Scientist: The target is a putative pterin-4-alpha-carbinolamine dehydratase from Roseobacteraceae, possibly just one domain of it: MTELLSRAELNTFVTPLENTGWTRTHDGHALSKTFVFADFVSAFDWMTRVARISQEMNHHPEWTNVYKTVAVTLTTHDANGLTMKDITLAQDMDKAANA

The starting binder is a nanobody of 126 residues: QVQLQESGGGLVQAGGSLRLSCAASGNTSGIKLTGWYRQAPGKERELVASIFSTGTINYADSVKGRFTISRDNAKNTVYLQMNSLKPEDTAVYYCAAWGLYYSSGGYSRSGLEAYWGQGTQVTVSS

Predicted starting complex, target first:
């Protein structure tokens, strides 16, 4: 069973993500961030690496790529809000972008 | 999939220190984060500290500056160093990990799953 994060968990987990450019969107049900890369190939390479992580977790982002920019929104549809899957994927996305 | 074993709990006087350990076995390479939770009698379980495989560390406001989470990857063990303990820290402390679940028949995943230890009692006397 996929559980929504508690208010205390959200406060604890989301604050560090806000420091790296994530924001709460959709009345707090989602996390959003826009990533900007050097060029299209760099953006697509990052998306490819994230796609493998997403598939391992069976948790997939809503994202749009325009040239070197990738706009990302994370949410857990089944739970209608944020779960540990969203936090974990956000952490992995940031790590992959800084590799 | 992942099994967690806590140790290090006990009775300590206020102002004292304890170090909790959470040893992981099984599919430890798939762990995305490990956290410590605690539950005092009559209270809801609360997050104390977490460490992500990415290296990101988080603390609840009530323990910042007093507790330190750390990880030894060679031993597959996560530690919680608890200093300046207060009676309000009295609780059962649980280790929890979120890890990738791999079903049988080769690589076939069911996603990210939570695994919990049995808990270890920490009692801080005044």
């Amino acid at each position: 069973m996929t559980e929504l994060l508690s208010r205390a968990e959200l406060n604890t987990f989301v604050t560090p993500l806000e420091n790296t450019g994530w924001t709460r969107t959709h009345d707090g049900h989602a996390l959003s961030k826009t990533f900007v890369f050097a060029d299209f190939v760099s953006a697509f390479d990052w998306m490819t690496r994230v796609a493998r992580i997403s598939q391992e977790m069976n948790h997939h982002p809503e994202w749009t790529n325009v040239y070197k920019t990738v706009a990302v929104t994370l949410t857990t549809h089944d739970a209608n809000g944020l779960t540990m899957k969203d936090i974990t994927l956000a952490q992995d996305m940031d790590k992959a972008a800084n590799a | 999939q992942v099994q967690l074993q806590e140790s290090g709990g006990g009775l300590v006087q206020a102002g004292g220190s304890l170090r909790l350990s959470c040893a992981a076995s099984g599919n430890t390479s798939g762990i995305k984060l490990t956290g410590w939770y605690r539950q005092a009698p009559g209270k809801e379980r609360e997050l104390v500290a977490s460490i992500f495989s990415t290296g990101t560390i988080n603390y609840a406001d009530s323990v910042k500056g007093r507790f330190t989470i750390s990880r030894d990857n060679a031993k597959n063990t996560v530690y919680l160093q608890m200093n300046s303990l207060k009676p309000e820290d009295t609780a059962v402390y649980y280790c929890a990990a979120w890890g990738l679940y791999y079903s049988s028949g080769g690589y076939s995943r069911s996603g990210l799953e939570a695994y919990w230890g049995q808990g270890t009692q920490v009692t801080v006397s005044s």

How does it sit?

Colleague: Mostly against helices. Its CDR2 and nearby framework cover target Glu9, Thr12 and Phe13, with CDR2 also reaching Ile87, Gln91 and Lys95. CDR1 meets target Met84, Thr88 and Asp92, while CDR3 lies against Glu56, Met57, Met84, Lys85 and Thr88. Numbering runs sequentially along each chain, with no antibody scheme. All structures and outcomes here are computed predictions, and no binding has been measured.

Scientist: Does S110R, in CDR3, make it a better binder?

Colleague: No, it's predicted to be about the same. Binder Ser110 has no steady contact, and arginine reaches target Gln55 and Glu56 but forms no salt bridge. The starting design stays.

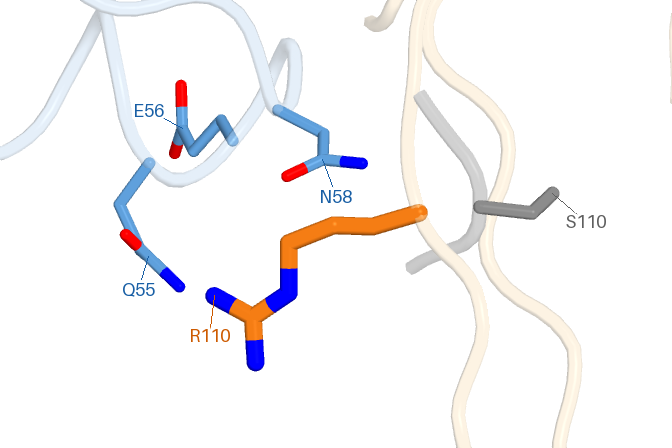
Binder change S110R near target Gln55, Glu56 and Asn58, with the old side chain gray, the new one orange and target residues blue. Only one of the repeated predictions is pictured each time, with dashes for its possible hydrogen bonds; a bond that most other predictions lack is treated as absent in the text.

Scientist: Suppose I say F52Y, in CDR2, would impair recognition of the target. True?

Colleague: True, predicted recognition is far worse. Binder Phe52 rests against target Phe13, Ile87 and Gln91, whereas tyrosine keeps only Gln91. Binder Leu33 picks up target Phe13, but binder Thr54 loses its hold on Gln91. The added hydroxyl probably fits poorly in this largely hydrophobic spot.

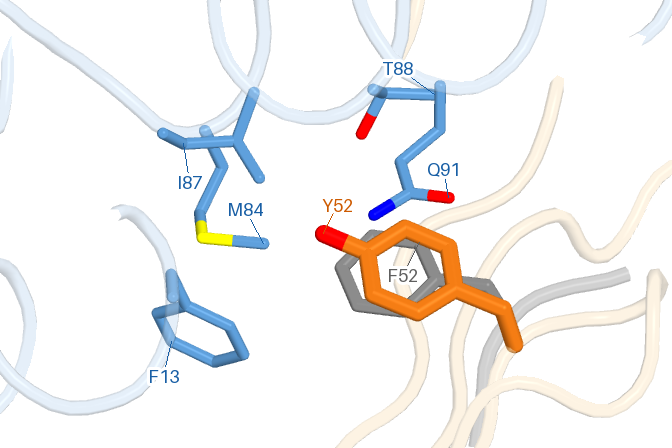
Binder change F52Y among target Phe13, Met84, Ile87, Thr88 and Gln91.

Scientist: Does T56S, also in CDR2, hurt or help binding?

Colleague: Neither, in the prediction. Serine gives up threonine's packing against target Gln91 but keeps the hydrogen bond, so the methyl group seems dispensable here. Threonine stays.

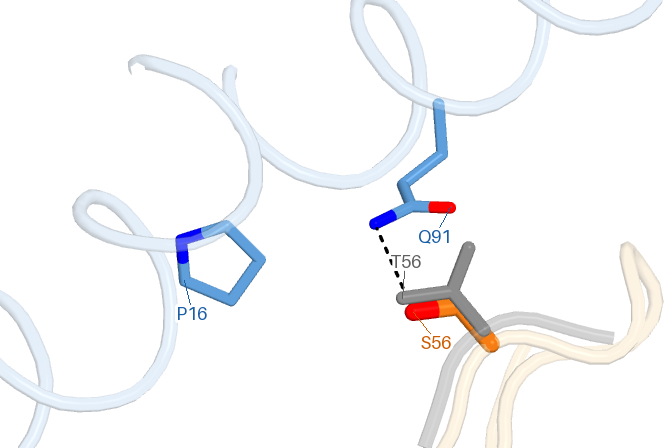
Binder change T56S beside target Pro16 and Gln91.

Scientist: In which direction does L33P, in CDR1, push binding?

Colleague: Sharply downward, as modelled. Binder Leu33 leans on target Met84, and with proline the binder has no reliable placement. Proline restricts the backbone and lacks an amide hydrogen, which may disrupt the end of this loop.

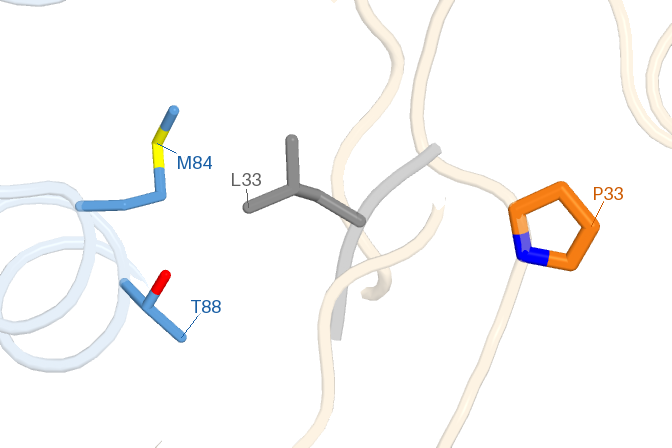
Binder change L33P near target Met84 and Thr88, with the variant laid onto the earlier pose.

Scientist: Consider Y107V, in CDR3. Does it raise, lower or preserve binding?

Colleague: It's expected to preserve it. Binder Tyr107 only grazes target Glu56, and valine makes no lasting contact, so there seems little to lose. We keep tyrosine.

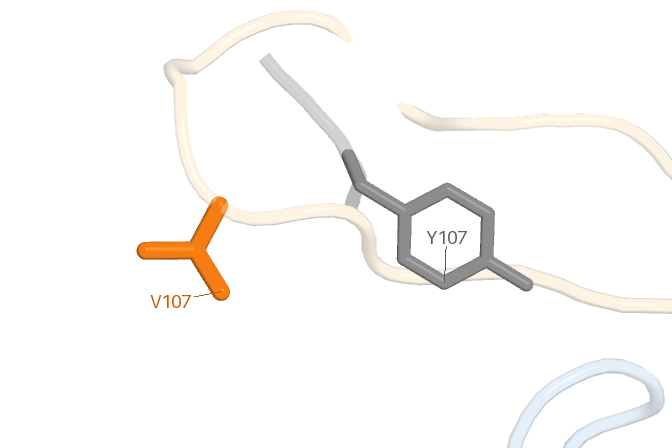
Binder change Y107V, with the old binder laid onto the new pose and no target residue close enough to draw.

Scientist: Does T54S, in CDR2, make a better binder?

Colleague: No, a worse one by prediction. Binder Thr54 hydrogen-bonds to target Gln91 and nestles against it and Lys95. Serine loses the bond and only brushes both. Here the methyl probably fills space and helps aim the hydroxyl.

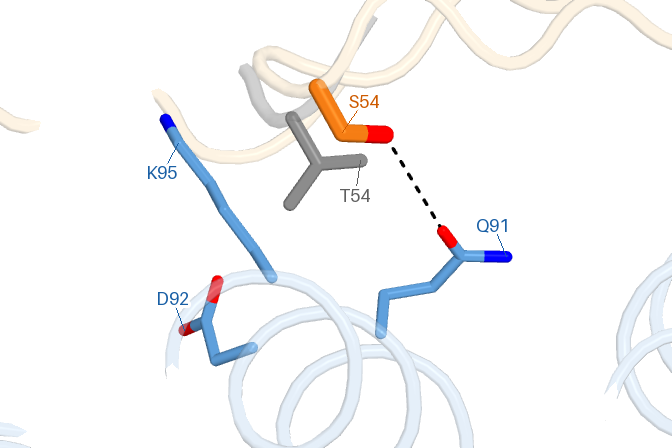
Binder change T54S beside target Gln91, Asp92 and Lys95.

Scientist: L33V, in CDR1, would impair recognition. True?

Colleague: Not true; recognition is predicted to improve. Valine keeps leucine's contact with target Met84, and binder Phe52 now reaches Met84 too. The shorter side chain may let that ring settle closer. This becomes the best design so far, and we build on it.

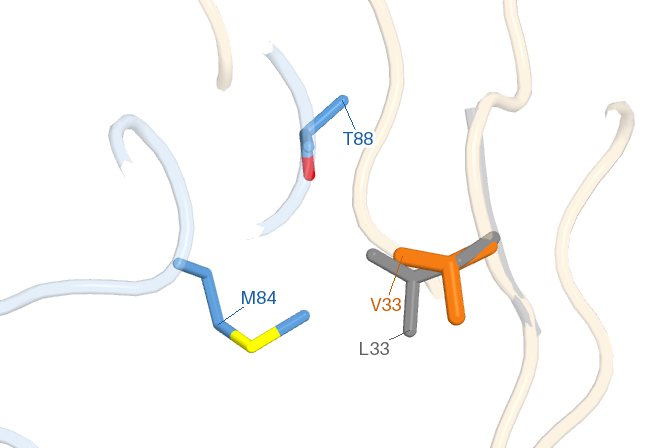
Binder change L33V near target Met84 and Thr88.

Scientist: Does N58M, in CDR2, hurt or help?

Colleague: It hurts predicted binding badly. In the best design so far, binder Asn58 only skims target Thr12, Phe13 and Pro16. Methionine sits against all three, so the contacts alone don't explain the drop.

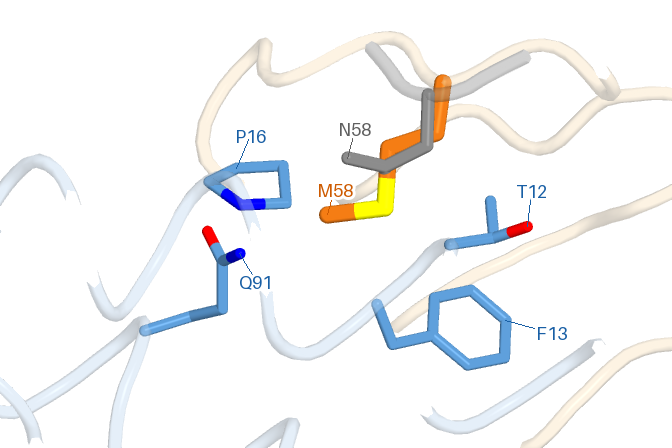
Binder change N58M near target Thr12, Phe13, Pro16 and Gln91.

Scientist: Which way does G111Y, in CDR3, push binding?

Colleague: Far downward, in the model. Binder Gly111 now makes a backbone-to-backbone hydrogen bond with target Glu56. Tyrosine loses it and merely grazes target Met57, Asn58 and Thr88. Binder Ser110 also loses its bond to the backbone of target Gln55, and binder Val33 leaves target Met84. The ring probably prevents the close approach glycine allows.

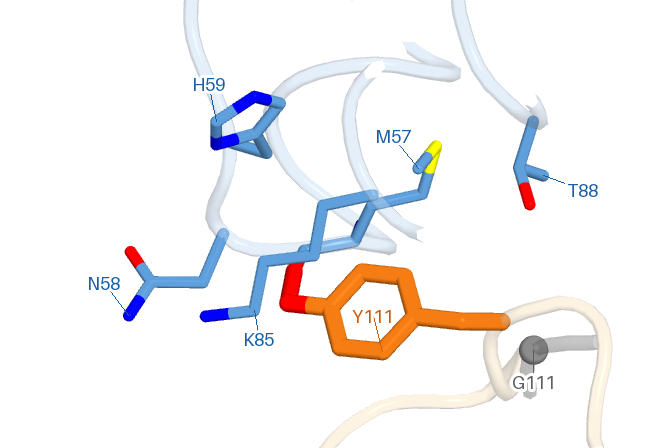
Binder change G111Y near target Met57, Asn58, His59, Lys85 and Thr88, with the old binder laid onto the new pose.

Scientist: Consider F52P, in CDR2. Is binding raised, lowered or preserved?

Colleague: Greatly lowered, by prediction. Binder Phe52 spans target Phe13, Met84, Ile87 and Gln91. Proline holds on to none of them, and the binder sits differently. Losing the ring and constraining the backbone could both contribute.

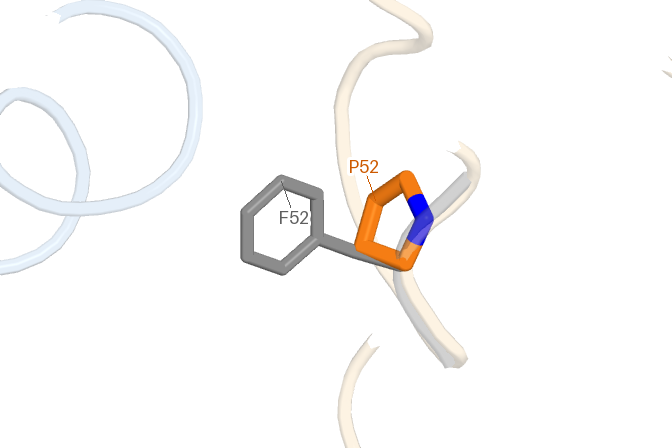
Binder change F52P, with the old binder laid onto the new pose and no target residue close enough to draw.

Scientist: Does N58V, in CDR2, make a better binder?

Colleague: Yes, it's predicted to. Valine turns asparagine's glancing contacts into packing against target Thr12, Phe13 and Pro16. Binder Phe52 gains target Thr88 and binder Thr56 gains Pro16, though binder Tyr37 stops packing against Glu9. Methionine reaches the same three residues as valine, so a compact, branched shape probably matters beyond hydrophobicity. The best design so far now carries L33V/N58V.

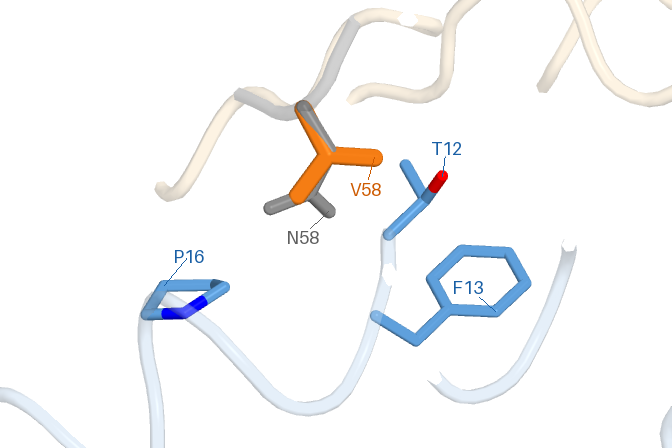
Binder change N58V beside target Thr12, Phe13 and Pro16.

Scientist: L100H, in CDR3, would impair recognition. True?

Colleague: True, and severely, as computed. Like leucine, histidine lies against target Glu56 and Met57, and binder Leu112 gains target Met84. But binder Ser110 and Gly111 lose their hydrogen bonds to the target backbone at Gln55 and Glu56. The flat, polar ring may nudge the loop out of position.

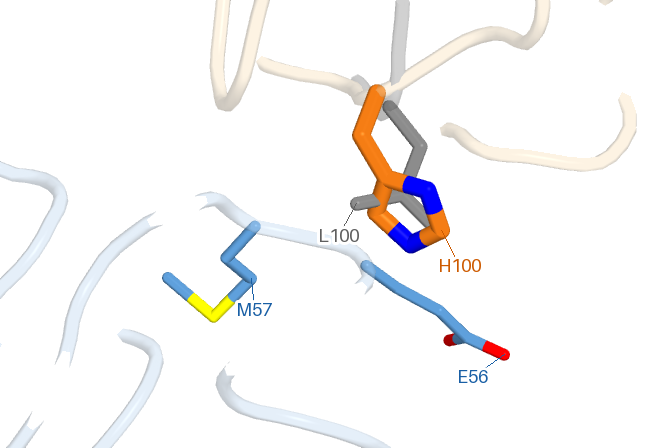
Binder change L100H beside target Glu56 and Met57.

Scientist: Does Y102R, in CDR3, hurt or help?

Colleague: Neither, according to the prediction. Binder Tyr102 hardly meets target Glu56, while arginine forms a salt bridge with it. Binder Ser110 loses its bond to the backbone of target Gln55, so the effects may cancel. Tyrosine stays.

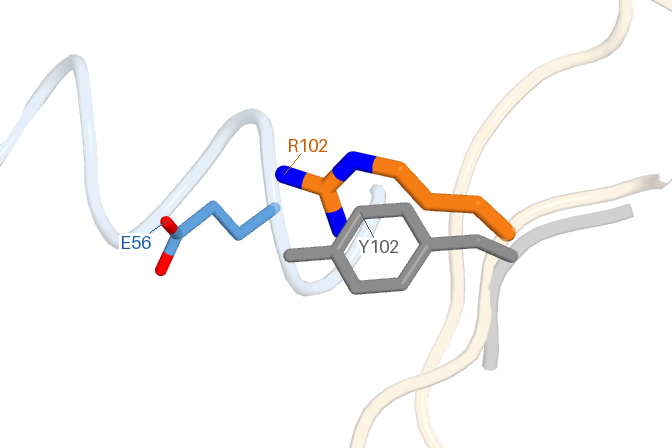
Binder change Y102R beside target Glu56.

Scientist: In which direction does F52L, in CDR2, push binding?

Colleague: Downward, in the prediction. Binder Phe52 now touches target Phe13, Met84, Ile87, Thr88 and Gln91. Leucine retains only Gln91, although binder Tyr37 packs against target Glu9 again. Leucine is hydrophobic but apparently too small to span this site.

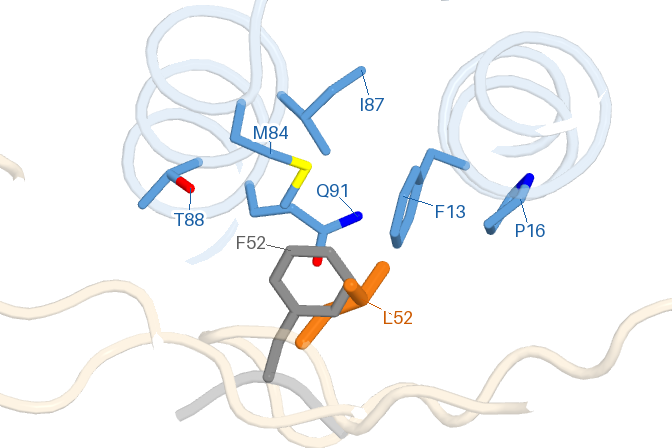
Binder change F52L among target Phe13, Pro16, Met84, Ile87, Thr88 and Gln91.

Scientist: Consider Y59R, in CDR2. Does it raise, lower or preserve binding?

Colleague: It lowers predicted binding a great deal. Binder Tyr59 only brushes target Thr12, and arginine has no stable contact. So small a loss doesn't explain the result; perhaps tyrosine supports the nanobody's own structure.

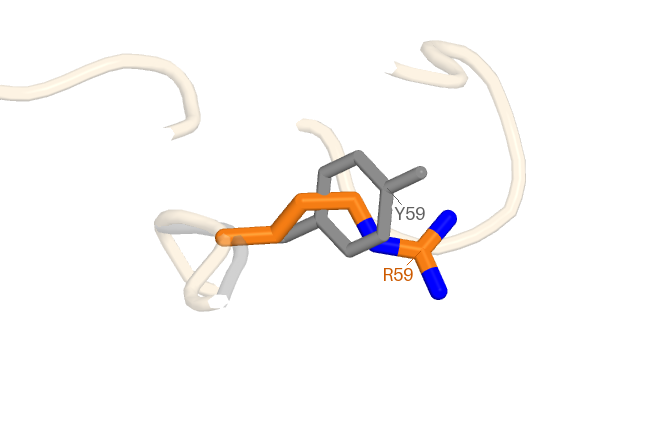
Binder change Y59R, with the old binder laid onto the new pose and no target residue close enough to draw.

Scientist: Does L100I, in CDR3, make a better binder?

Colleague: No, it's modelled as much the same. Isoleucine keeps the contacts with target Glu56 and Met57. Binder Tyr102 closes in on Glu56, and binder Leu112 gains a backbone-to-backbone hydrogen bond with Met57, without clear benefit. Either aliphatic side chain seems to suit, and leucine stays.

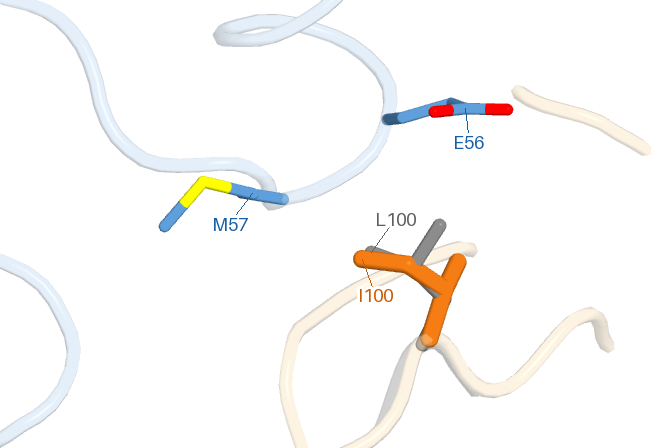
Binder change L100I beside target Glu56 and Met57.

Scientist: S110R, now on top of L33V/N58V, would impair recognition. True?

Colleague: Not true; predicted recognition holds about steady. This time binder Ser110 has a hydrogen bond to the backbone of target Gln55. Arginine swaps it for packing against Gln55 and Glu56, apparently an even trade, so serine stays.

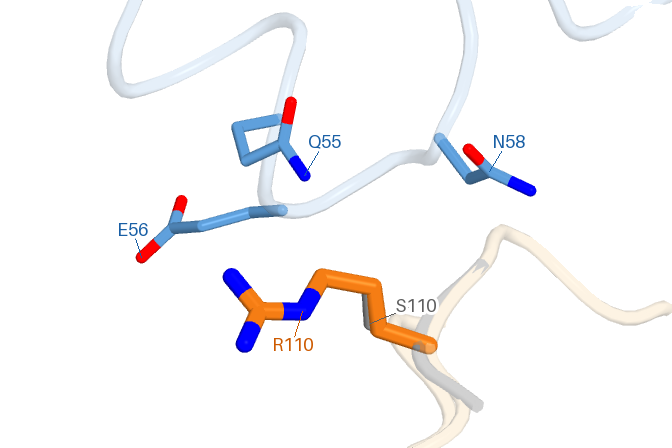
Binder change S110R near target Gln55, Glu56 and Asn58.

Scientist: Which design is best overall?

Colleague: The one with L33V/N58V, predicted to be far better than the start and with a confidently modelled interface: QVQLQESGGGLVQAGGSLRLSCAASGNTSGIKVTGWYRQAPGKERELVASIFSTGTIVYADSVKGRFTISRDNAKNTVYLQMNSLKPEDTAVYYCAAWGLYYSSGGYSRSGLEAYWGQGTQVTVSS

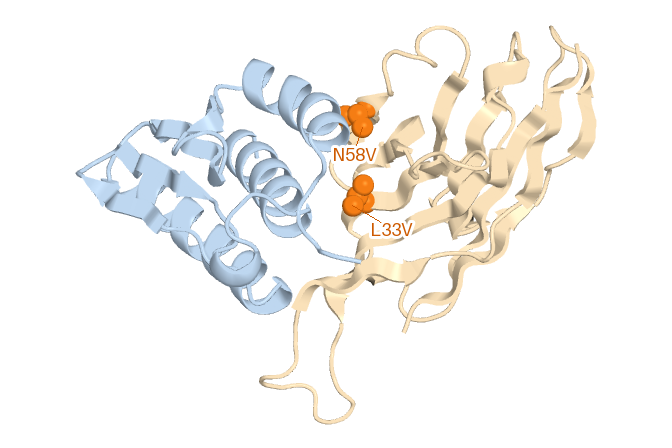
The whole final complex, with the target pale blue, the binder pale orange and the side chains that differ from the start as orange spheres.

Scientist: So what does this target want from a binder?

Colleague: The predictions favor phenylalanine at binder position 52, spanning target Phe13, Met84, Ile87, Thr88 and Gln91. They favor compact valines at 33, against target Met84, and at 58, against Thr12, Phe13 and Pro16. Target Gln91 is best served by threonine at binder 54, with threonine or serine at 56. In CDR3, they favor leucine or isoleucine at 100 and glycine at 111, next to target Glu56.

Binder Lys32 pairs with target Asp92 and binder Tyr37 bonds to Glu9. These remain untested, as does the packing from binder Leu47, Ser50, Trp98 and Leu112.

The predictions argue against proline at binder 33, tyrosine, leucine or proline at 52, serine at 54, methionine at 58, arginine at 59, histidine at 100 and tyrosine at 111. Arginines aimed at target Glu56 bring no clear predicted gain, so side chains that fit closely look more useful here than extra contacts alone.